# Nanobody mutants against a *Klebsiella pneumoniae* fimbrial usher

Target, a putative fimbrial usher from *Klebsiella pneumoniae* (possibly one domain of it): MSNFWGAVHPTRGAIVRAEYKTAIGHRVLMTLTRPGGKPVPFGAMASLLKSEENASIVGDGGEVLLSGLPQKGTLQVKWGNGQGQETTCRADYIAHKSAGASGLWNATSVCQ

Starting nanobody, the first parent, numbered straight through from its first residue: EVQLVESGGGLVQAGGSLRLSCVASGITSKNRPLAWYRQPPGNERDWVATILRAQVLYADSVKGRFTVSRDNAKNTLYLQMNSLEPEDTATYYCWDFRHTIWGQGTLVTVSS

Folding the sequences together gives this model.
Amino acid sequence: MSNFWGAVHPTRGAIVRAEYKTAIGHRVLMTLTRPGGKPVPFGAMASLLKSEENASIVGDGGEVLLSGLPQKGTLQVKWGNGQGQETTCRADYIAHKSAGASGLWNATSVCQ
Amino acid sequence: EVQLVESGGGLVQAGGSLRLSCVASGITSKNRPLAWYRQPPGNERDWVATILRAQVLYADSVKGRFTVSRDNAKNTLYLQMNSLEPEDTATYYCWDFRHTIWGQGTLVTVSS
Repeated sequence: MSNFWGAVHPTRGAIVRAEYKTAIGHRVLMTLTRPGGKPVPFGAMASLLKSEENASIVGDGGEVLLSGLPQKGTLQVKWGNGQGQETTCRADYIAHKSAGASGLWNATSVCQ
Repeated sequence: EVQLVESGGGLVQAGGSLRLSCVASGITSKNRPLAWYRQPPGNERDWVATILRAQVLYADSVKGRFTVSRDNAKNTLYLQMNSLEPEDTATYYCWDFRHTIWGQGTLVTVSS
């Protein structure tokens, strides 16, 4: 498996142009529920669908703080169930700025 | 293929300590997202803790008594269990979020 990327580049001119195109990320407090209204389980892992770079661990009430997220996207959430099997679901989200001065964004989504 | 092997279980008196190990082999990548689960006799598996990079979350029942740590060079996840109670008796499993595999488990028995 190749490691990732993110290393500092020695020639700064070229790096400056590449960094200028880096996607803007947000800190999003995500509230995730399952169909039927139960929260996603405490201890689950949530990440963007194709990248674990921004993954975080789901806390109480299905809440998870993710950093570096685009304003909208799709999360994949995984956990082990009581039967010793994997459970996974996907949640499409659109984040909105929080009221106040926190700089935090919020989203609520159903993970299915 | 990735394999997970738990070890370190045994019989211990209430109030004692044990350290469990989970060695991952096969495909390796650092900062692998992993979890500990446990299955008390006759019951379903319960989540114990999840580690993702530097973030660790614990189930309320073990918070303050159990500590997860990791040695990336050895592909090993540890569970330090202190102040053990009879209710901690279970087979302990580690679980790999990326490949959705389980180890074979290691039995911990806590006597009164």

The structures and the changes in binding described here are a computational model's output; none of them was observed in an experiment.

## CDR1 and CDR2, beside target I57

The first mutant, S29→L/Q55→Y, was predicted to be damaging, so the parent stayed. Binder S29, in CDR1, had no steady contact with the target, and neither did its leucine replacement. In CDR2, Q55 had hydrogen-bonded to target S56 and packed against target I57; Y55 only grazed I57. The lost polar contact may have contributed, but the two swaps were not separated.

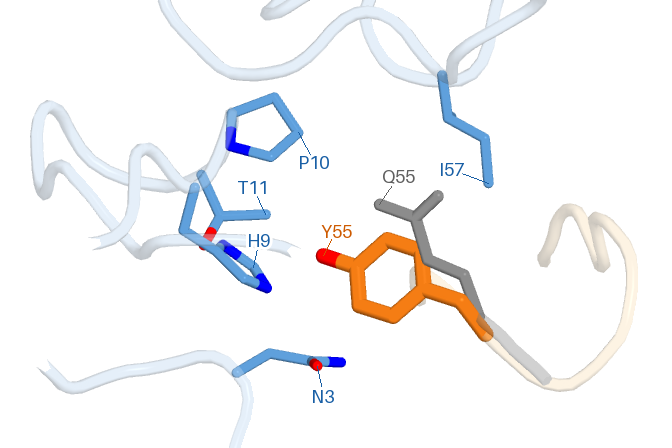
Q55→Y near target residues N3, H9, P10, T11 and I57, with the old side chain in gray, the new one in orange, the target in blue, and the old binder laid onto the new pose. Throughout, dashed lines are the polar contacts of just the one model drawn; the discussion ignores those that don't recur across predictions.

S29→V/L52→A came next and was predicted to be strongly damaging. In the parent, CDR2 residue L52 packed against target M45, A55, S56 and I57, while S29 still had no steady partner. The model gave no trustworthy placement for either new side chain, so the new contacts cannot be read. Alanine offers much less greasy surface than leucine, a plausible part of the loss, though the pair was tested only together.

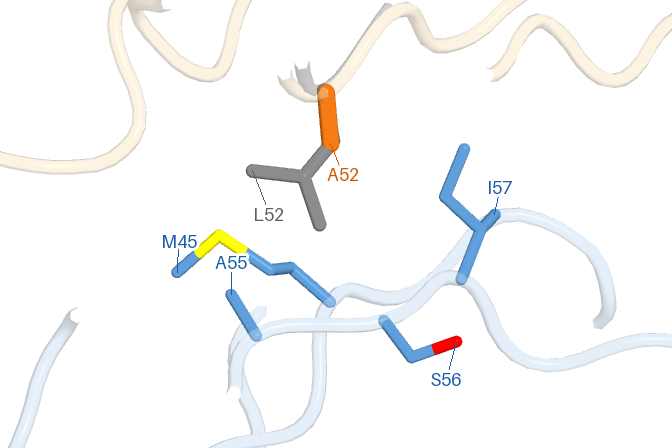
L52→A in CDR2, with target residues M45, A55, S56 and I57.

## Around target E52 and G43

The mutant V56→I/R98→W was predicted to be advantageous and became the parent. R98, in CDR3, had packed on target E52 and formed a salt bridge with it. W98 gave up that bridge but packed on both M45 and E52, while binder R32 gained a salt bridge with E52. The V56→I swap in CDR2 left a light touch on target I57 unchanged. Tryptophan's broad aromatic surface may have helped, but the gain belongs to the pair.

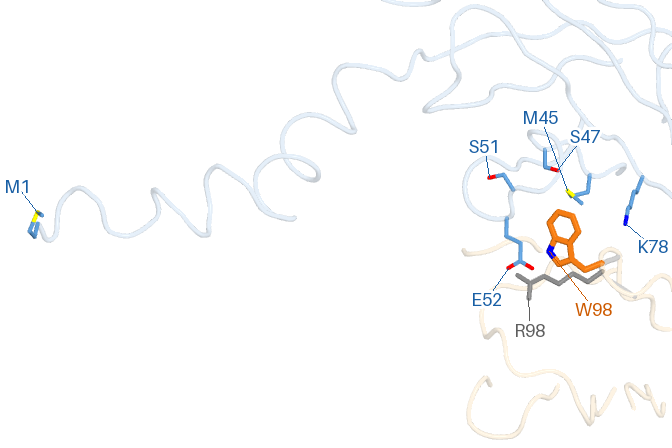
R98→W in CDR3, with target residues M1, M45, S47, S51, E52 and K78.

T50→N/I56→A, both in CDR2, was predicted to be strongly damaging to the new parent. N50 kept T50's hydrogen bond to the backbone of target G43 and its packing on I57, and added M45. A56 lost the light touch on I57. Nearby, Q55 lost its packing on I57 and its hydrogen bond to that residue's backbone, and W95 no longer packed on E86. Alanine's smaller size may have weakened this patch, but the swaps' shares are unknown.

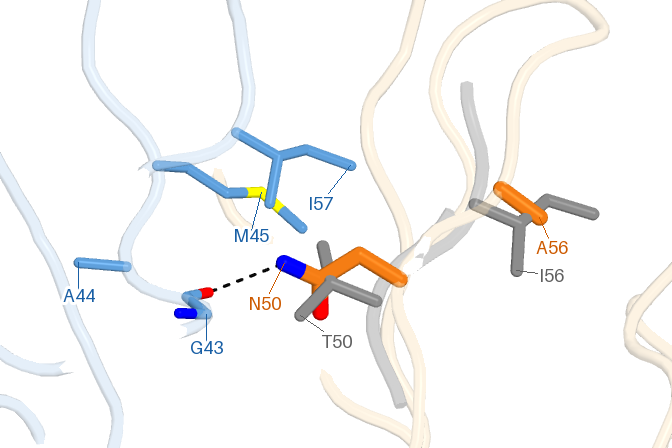
T50→N and I56→A, with target residues G43, A44, M45 and I57.

## CDR3 against target K78 and E86

Y58→F/F97→N was predicted to be strongly damaging. In the parent, CDR2 residue Y58 only brushed target F42. CDR3 residue F97 did more, packing on M45 and K78 and using its backbone to hydrogen-bond to K78. Neither replacement had a reliable modelled position. Asparagine is smaller and more polar than phenylalanine, which would suit the packing role poorly, although the combined test cannot assign the loss to it.

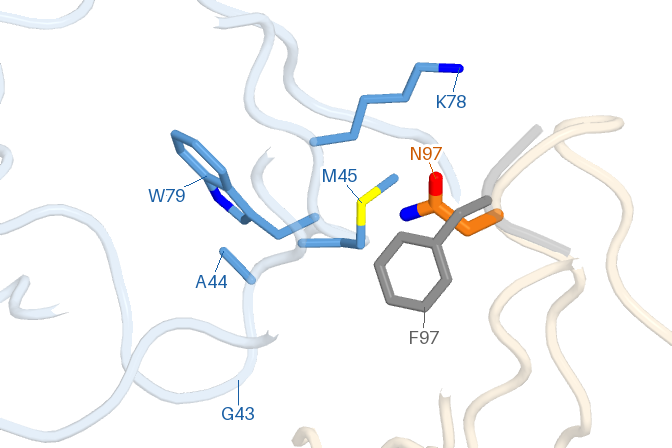
F97→N in CDR3, with target residues G43, A44, M45, K78 and W79.

The single swap T100→D was predicted to be strongly advantageous, and it was carried forward as the parent. T100, near the end of CDR3, had hydrogen-bonded to target E86 and packed against it. D100 still packed there, but placed a negative charge close to another negative charge. On simple charge grounds that should be unfavorable, so the listed contacts do not explain the gain.

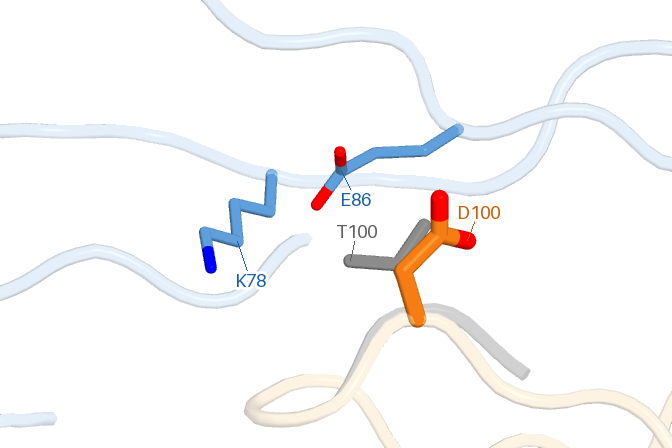
T100→D in CDR3, with target residues K78 and E86.

## CDR2 along target A55 to I57

Q55→V, tested alone, was predicted to be damaging. The parent's Q55 hydrogen-bonded to target S56 and to the backbone of I57, and also packed on I57. V55 kept only the packing. Valine's side chain cannot form hydrogen bonds, so losing both is a likely reason for the drop.

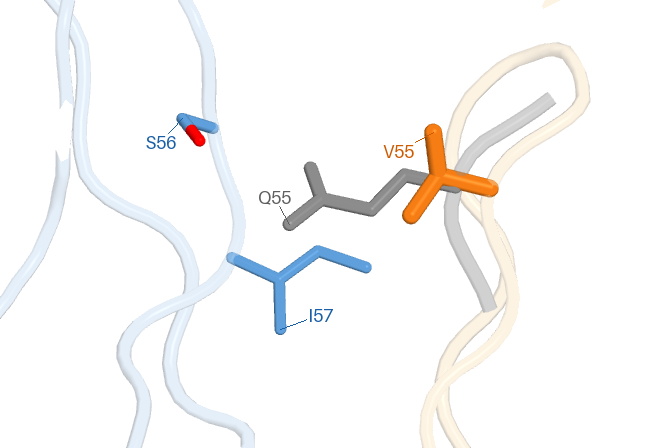
Q55→V in CDR2, with target residues S56 and I57.

For R53→L/L57→I, also in CDR2, the swaps were predicted to be strongly damaging. R53 had hydrogen-bonded to the backbone of target A55, whereas L53 had no steady contact. At binder position 57, isoleucine kept leucine's packing on target F42 and I57. The lost polar contact at position 53 is the clearest visible change, but the pair does not prove it was the cause.

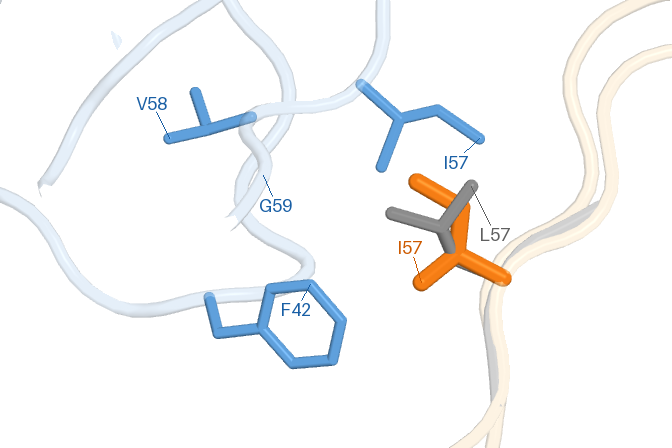
L57→I in CDR2, with target residues F42, I57, V58 and G59.

## Between CDR1 and the target's E86 edge

R32→K/D100→S was predicted to be damaging. CDR1 residue R32 had no steady target contact in this parent, and K32 had none either. In CDR3, S100 replaced D100's packing on E86 with hydrogen bonds to K78 and E86. That looks like a richer set of polar contacts, so the contacts leave the poorer result unexplained.

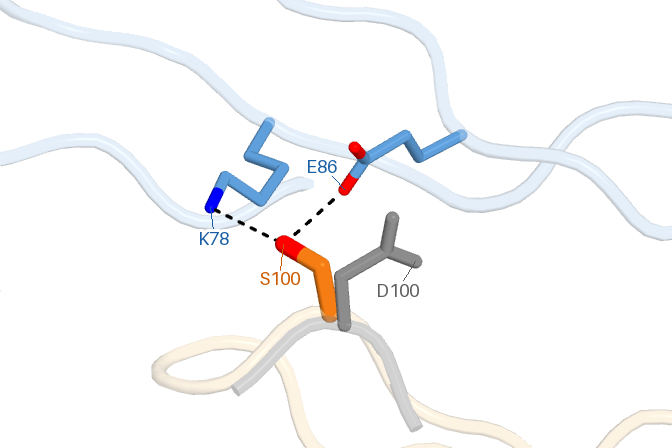
D100→S in CDR3, with target residues K78 and E86.

I56→L, a lone swap in CDR2, was predicted to be damaging. Both side chains merely skimmed target I57. Leucine and isoleucine are equally greasy but branch differently; shape may matter here, though no contact change shows it.

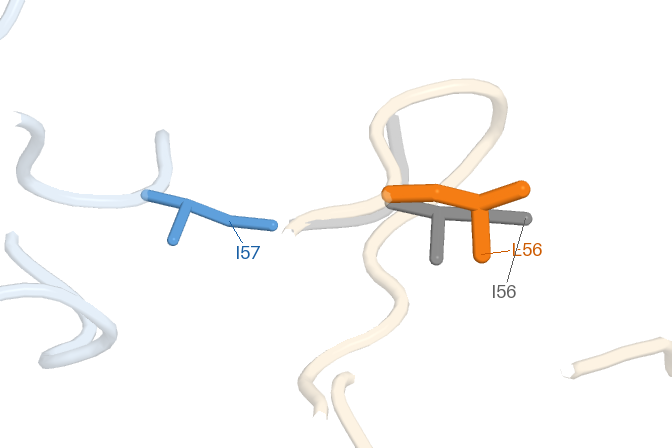
I56→L in CDR2, with target residue I57.

## CDR2 at target F42 and G43

L57→F was predicted to be strongly damaging on its own. L57 had packed on target F42 and I57; F57 kept only I57. The disturbance reached its neighbors: T50 lost its hydrogen bond to the backbone of G43, and Q55 lost its bonds to S56 and to the backbone of I57. The bulkier ring may have fitted poorly among them.

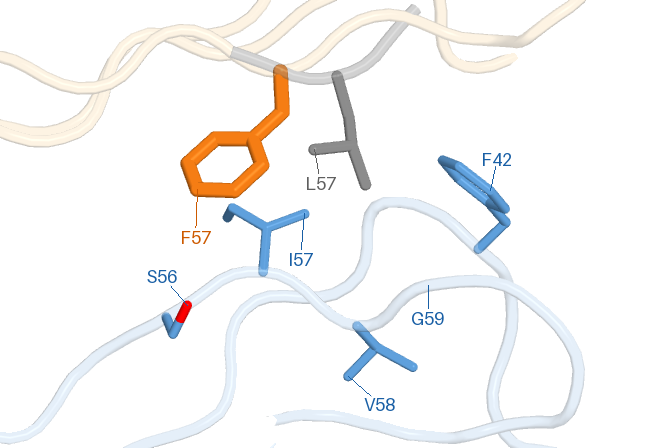
L57→F in CDR2, with target residues F42, S56, I57, V58 and G59.

The mutant T50→V/L57→Q was likewise predicted to be strongly damaging. It altered two CDR2 residues: T50, which held the G43 backbone and packed on target I57, and L57, which packed on F42 and I57. No dependable pose emerged for either replacement. Valine cannot supply threonine's side-chain hydrogen bond, one possible reason, but the swaps were not tested apart.

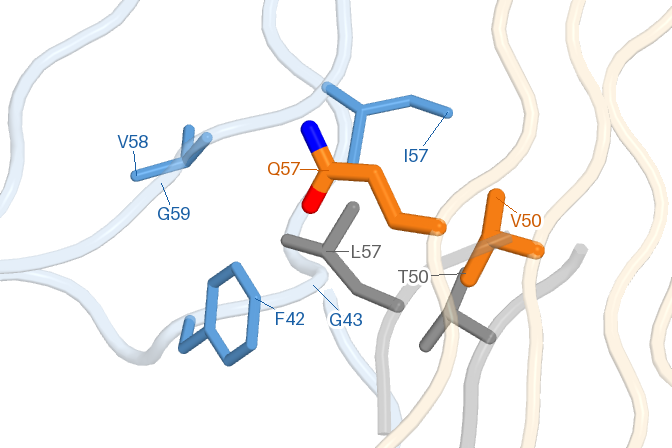
L57→Q and T50→V, with target residues F42, G43, I57, V58 and G59.

## CDR3 over target K78 and W79

L52→A/F97→L, one swap in CDR2 and one in CDR3, was predicted to be strongly damaging. L52 now packed on target A55, S56 and I57, while F97 still packed on M45 and K78 and made its backbone hydrogen bond to K78. The model could not place the new residues with confidence. Both swaps reduce side-chain size, and leucine also lacks phenylalanine's aromatic ring; either could have contributed.

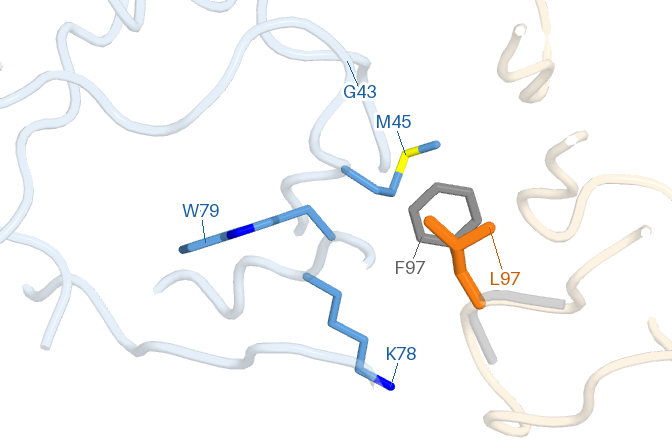
F97→L in CDR3, with target residues G43, M45, K78 and W79.

R32→K/D100→Y was predicted to be damaging. K32 lightly touched E52, and Y100 packed on K78 instead of E86. In the framework, Y37 gained packing on N81, but E44 and R45 stopped packing on G82, and R45 also lost its backbone-to-backbone hydrogen bond there. The bulk of tyrosine may have shifted this edge, though R32→K came with it.

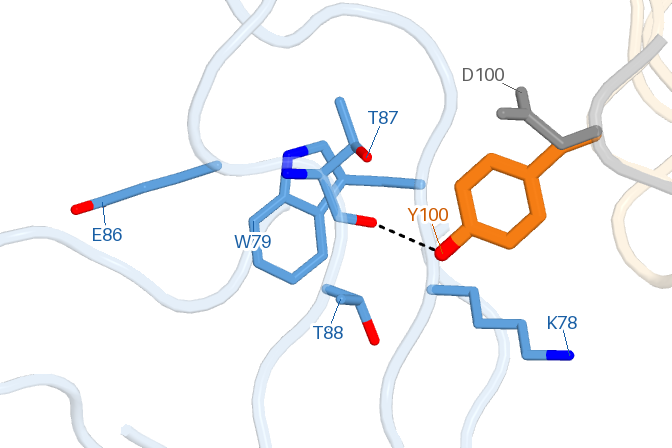
D100→Y in CDR3, with target residues K78, W79, E86, T87 and T88.

W95→Q, a single CDR3 swap, was predicted to be strongly damaging. The parent's W95 packed across K78, W79, G80 and E86. Glutamine had no trustworthy modelled placement. It lacks tryptophan's large aromatic surface, which probably accounts for much of the loss.

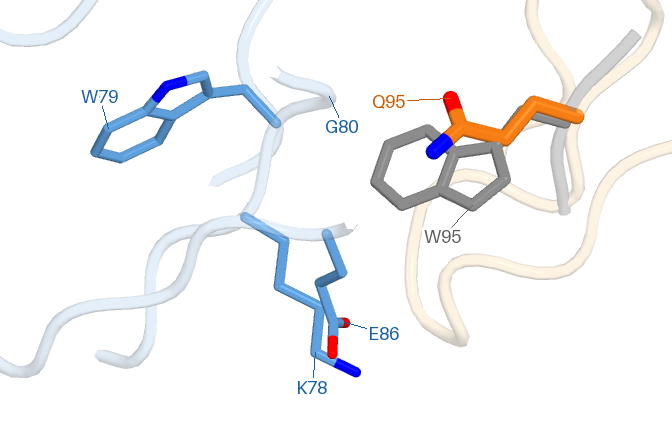
W95→Q laid onto the earlier design's pose, with target residues K78, W79, G80 and E86.

## From target G43 to E86

T50→Y/L57→A was predicted to be strongly damaging. It replaced T50, bonded to the G43 backbone, with a much larger residue, and L57, packed on F42 and I57, with a much smaller one. Neither new contact set could be read from the model. Both size changes are plausible problems, but their effects cannot be divided.

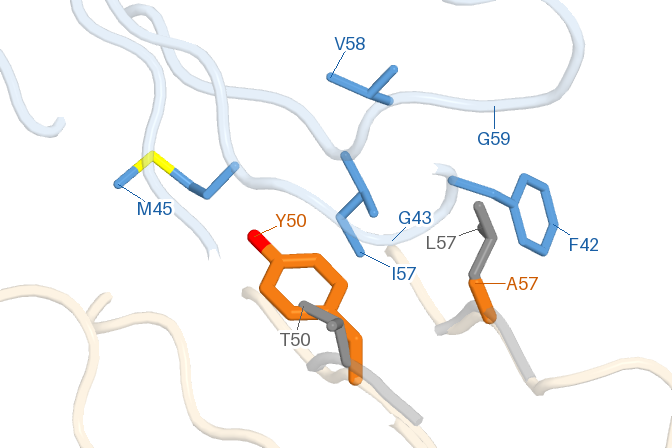
T50→Y and L57→A laid onto the earlier design's pose, with target residues F42, G43, M45, I57, V58 and G59.

D100→P, tested alone in CDR3, was predicted to be damaging. P100 still packed on E86 and removed the nearby like charge, yet W95 lost its packing on K78. That lost neighboring contact may be part of the reason.

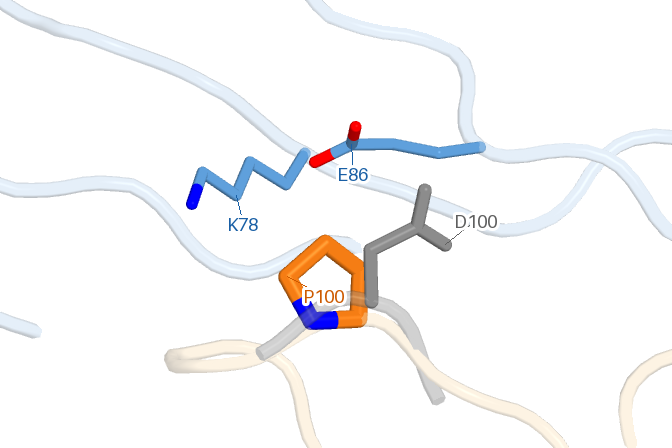
D100→P in CDR3, with target residues K78 and E86.

With T50→W, CDR2 received a single swap that was predicted to be strongly damaging. T50's hydrogen bond to the G43 backbone and packing on I57 gave way to a side chain without a reliable position. Tryptophan is far bulkier than threonine, so crowding is a reasonable inference.

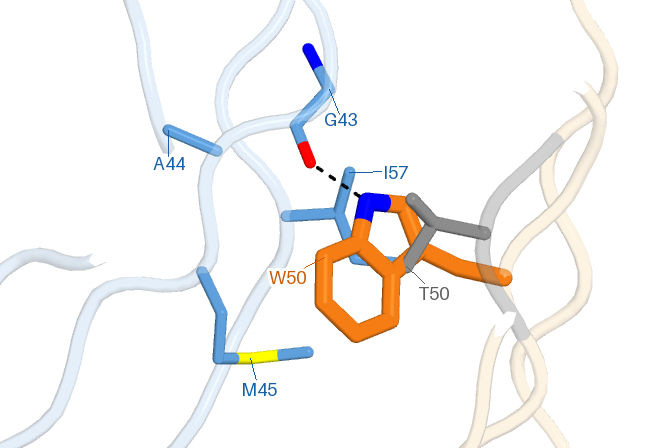
T50→W in CDR2, with target residues G43, A44, M45 and I57.

L52→V/L57→R was predicted to be advantageous and became the parent. V52 kept packing on A55 and I57 but gave up S56. R57 retained contact with F42 and I57, added G59, and hydrogen-bonded to the backbone of I57. R53 also gained a hydrogen bond to the backbone of E53. Arginine can combine reach with polar bonding, which may have helped, but the two swaps share the credit.

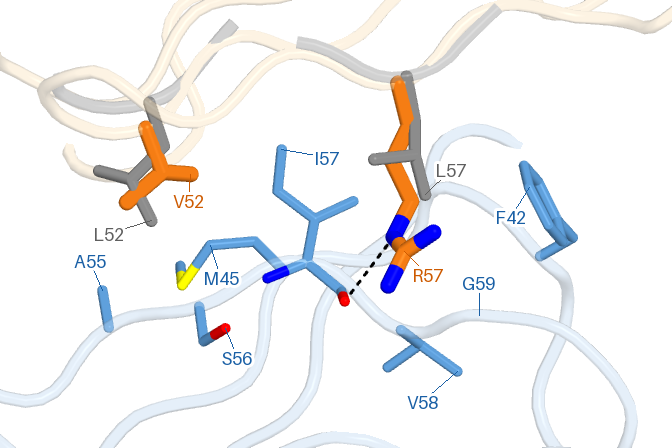
L57→R and L52→V, with target residues F42, M45, A55, S56, I57, V58 and G59.

The overall best design carried V56→I, R98→W, T100→D, L52→V and L57→R, and was predicted to be strongly advantageous over the starting nanobody: EVQLVESGGGLVQAGGSLRLSCVASGITSKNRPLAWYRQPPGNERDWVATIVRAQIRYADSVKGRFTVSRDNAKNTLYLQMNSLEPEDTATYYCWDFWHDIWGQGTLVTVSS

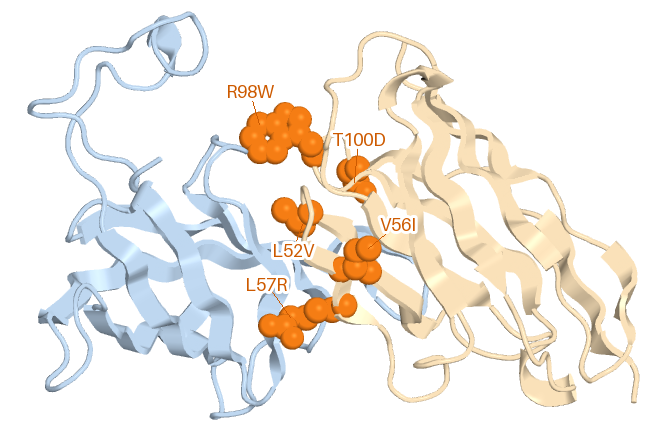
The whole final complex, with the target in pale blue, the binder in pale orange, and side chains that differ from the start as orange spheres.

## What this target wants from a binder

The predictions favor a CDR2 that combines modest greasy side chains with polar ones that reach the target backbone. Threonine is the safest choice at position 50: tryptophan failed alone, and asparagine, valine and tyrosine failed in pairs. Keeping its bond to G43 was not sufficient in the asparagine pair. Glutamine is favored at 55, where valine alone lost both hydrogen bonds.

Position 52 appears to need more bulk than alanine, with valine acceptable in the best design. Arginine at 53 is worth keeping, though leucine was tested there only in a pair. Isoleucine suits 56 better than leucine. At 57, avoid phenylalanine; arginine looks promising, but its gain came alongside L52→V.

In CDR3, the predictions favor tryptophan at 95 over K78, W79, G80 and E86. Phenylalanine at 97 is a sensible choice for M45 and K78, with the caution that its replacements were never isolated. Tryptophan at 98 near E52 is promising on the same terms. Aspartate at 100 had the clearest single-swap gain, despite its closeness to E86, and serine, tyrosine and proline did not improve on it. That preference should be kept as a prediction without a settled explanation.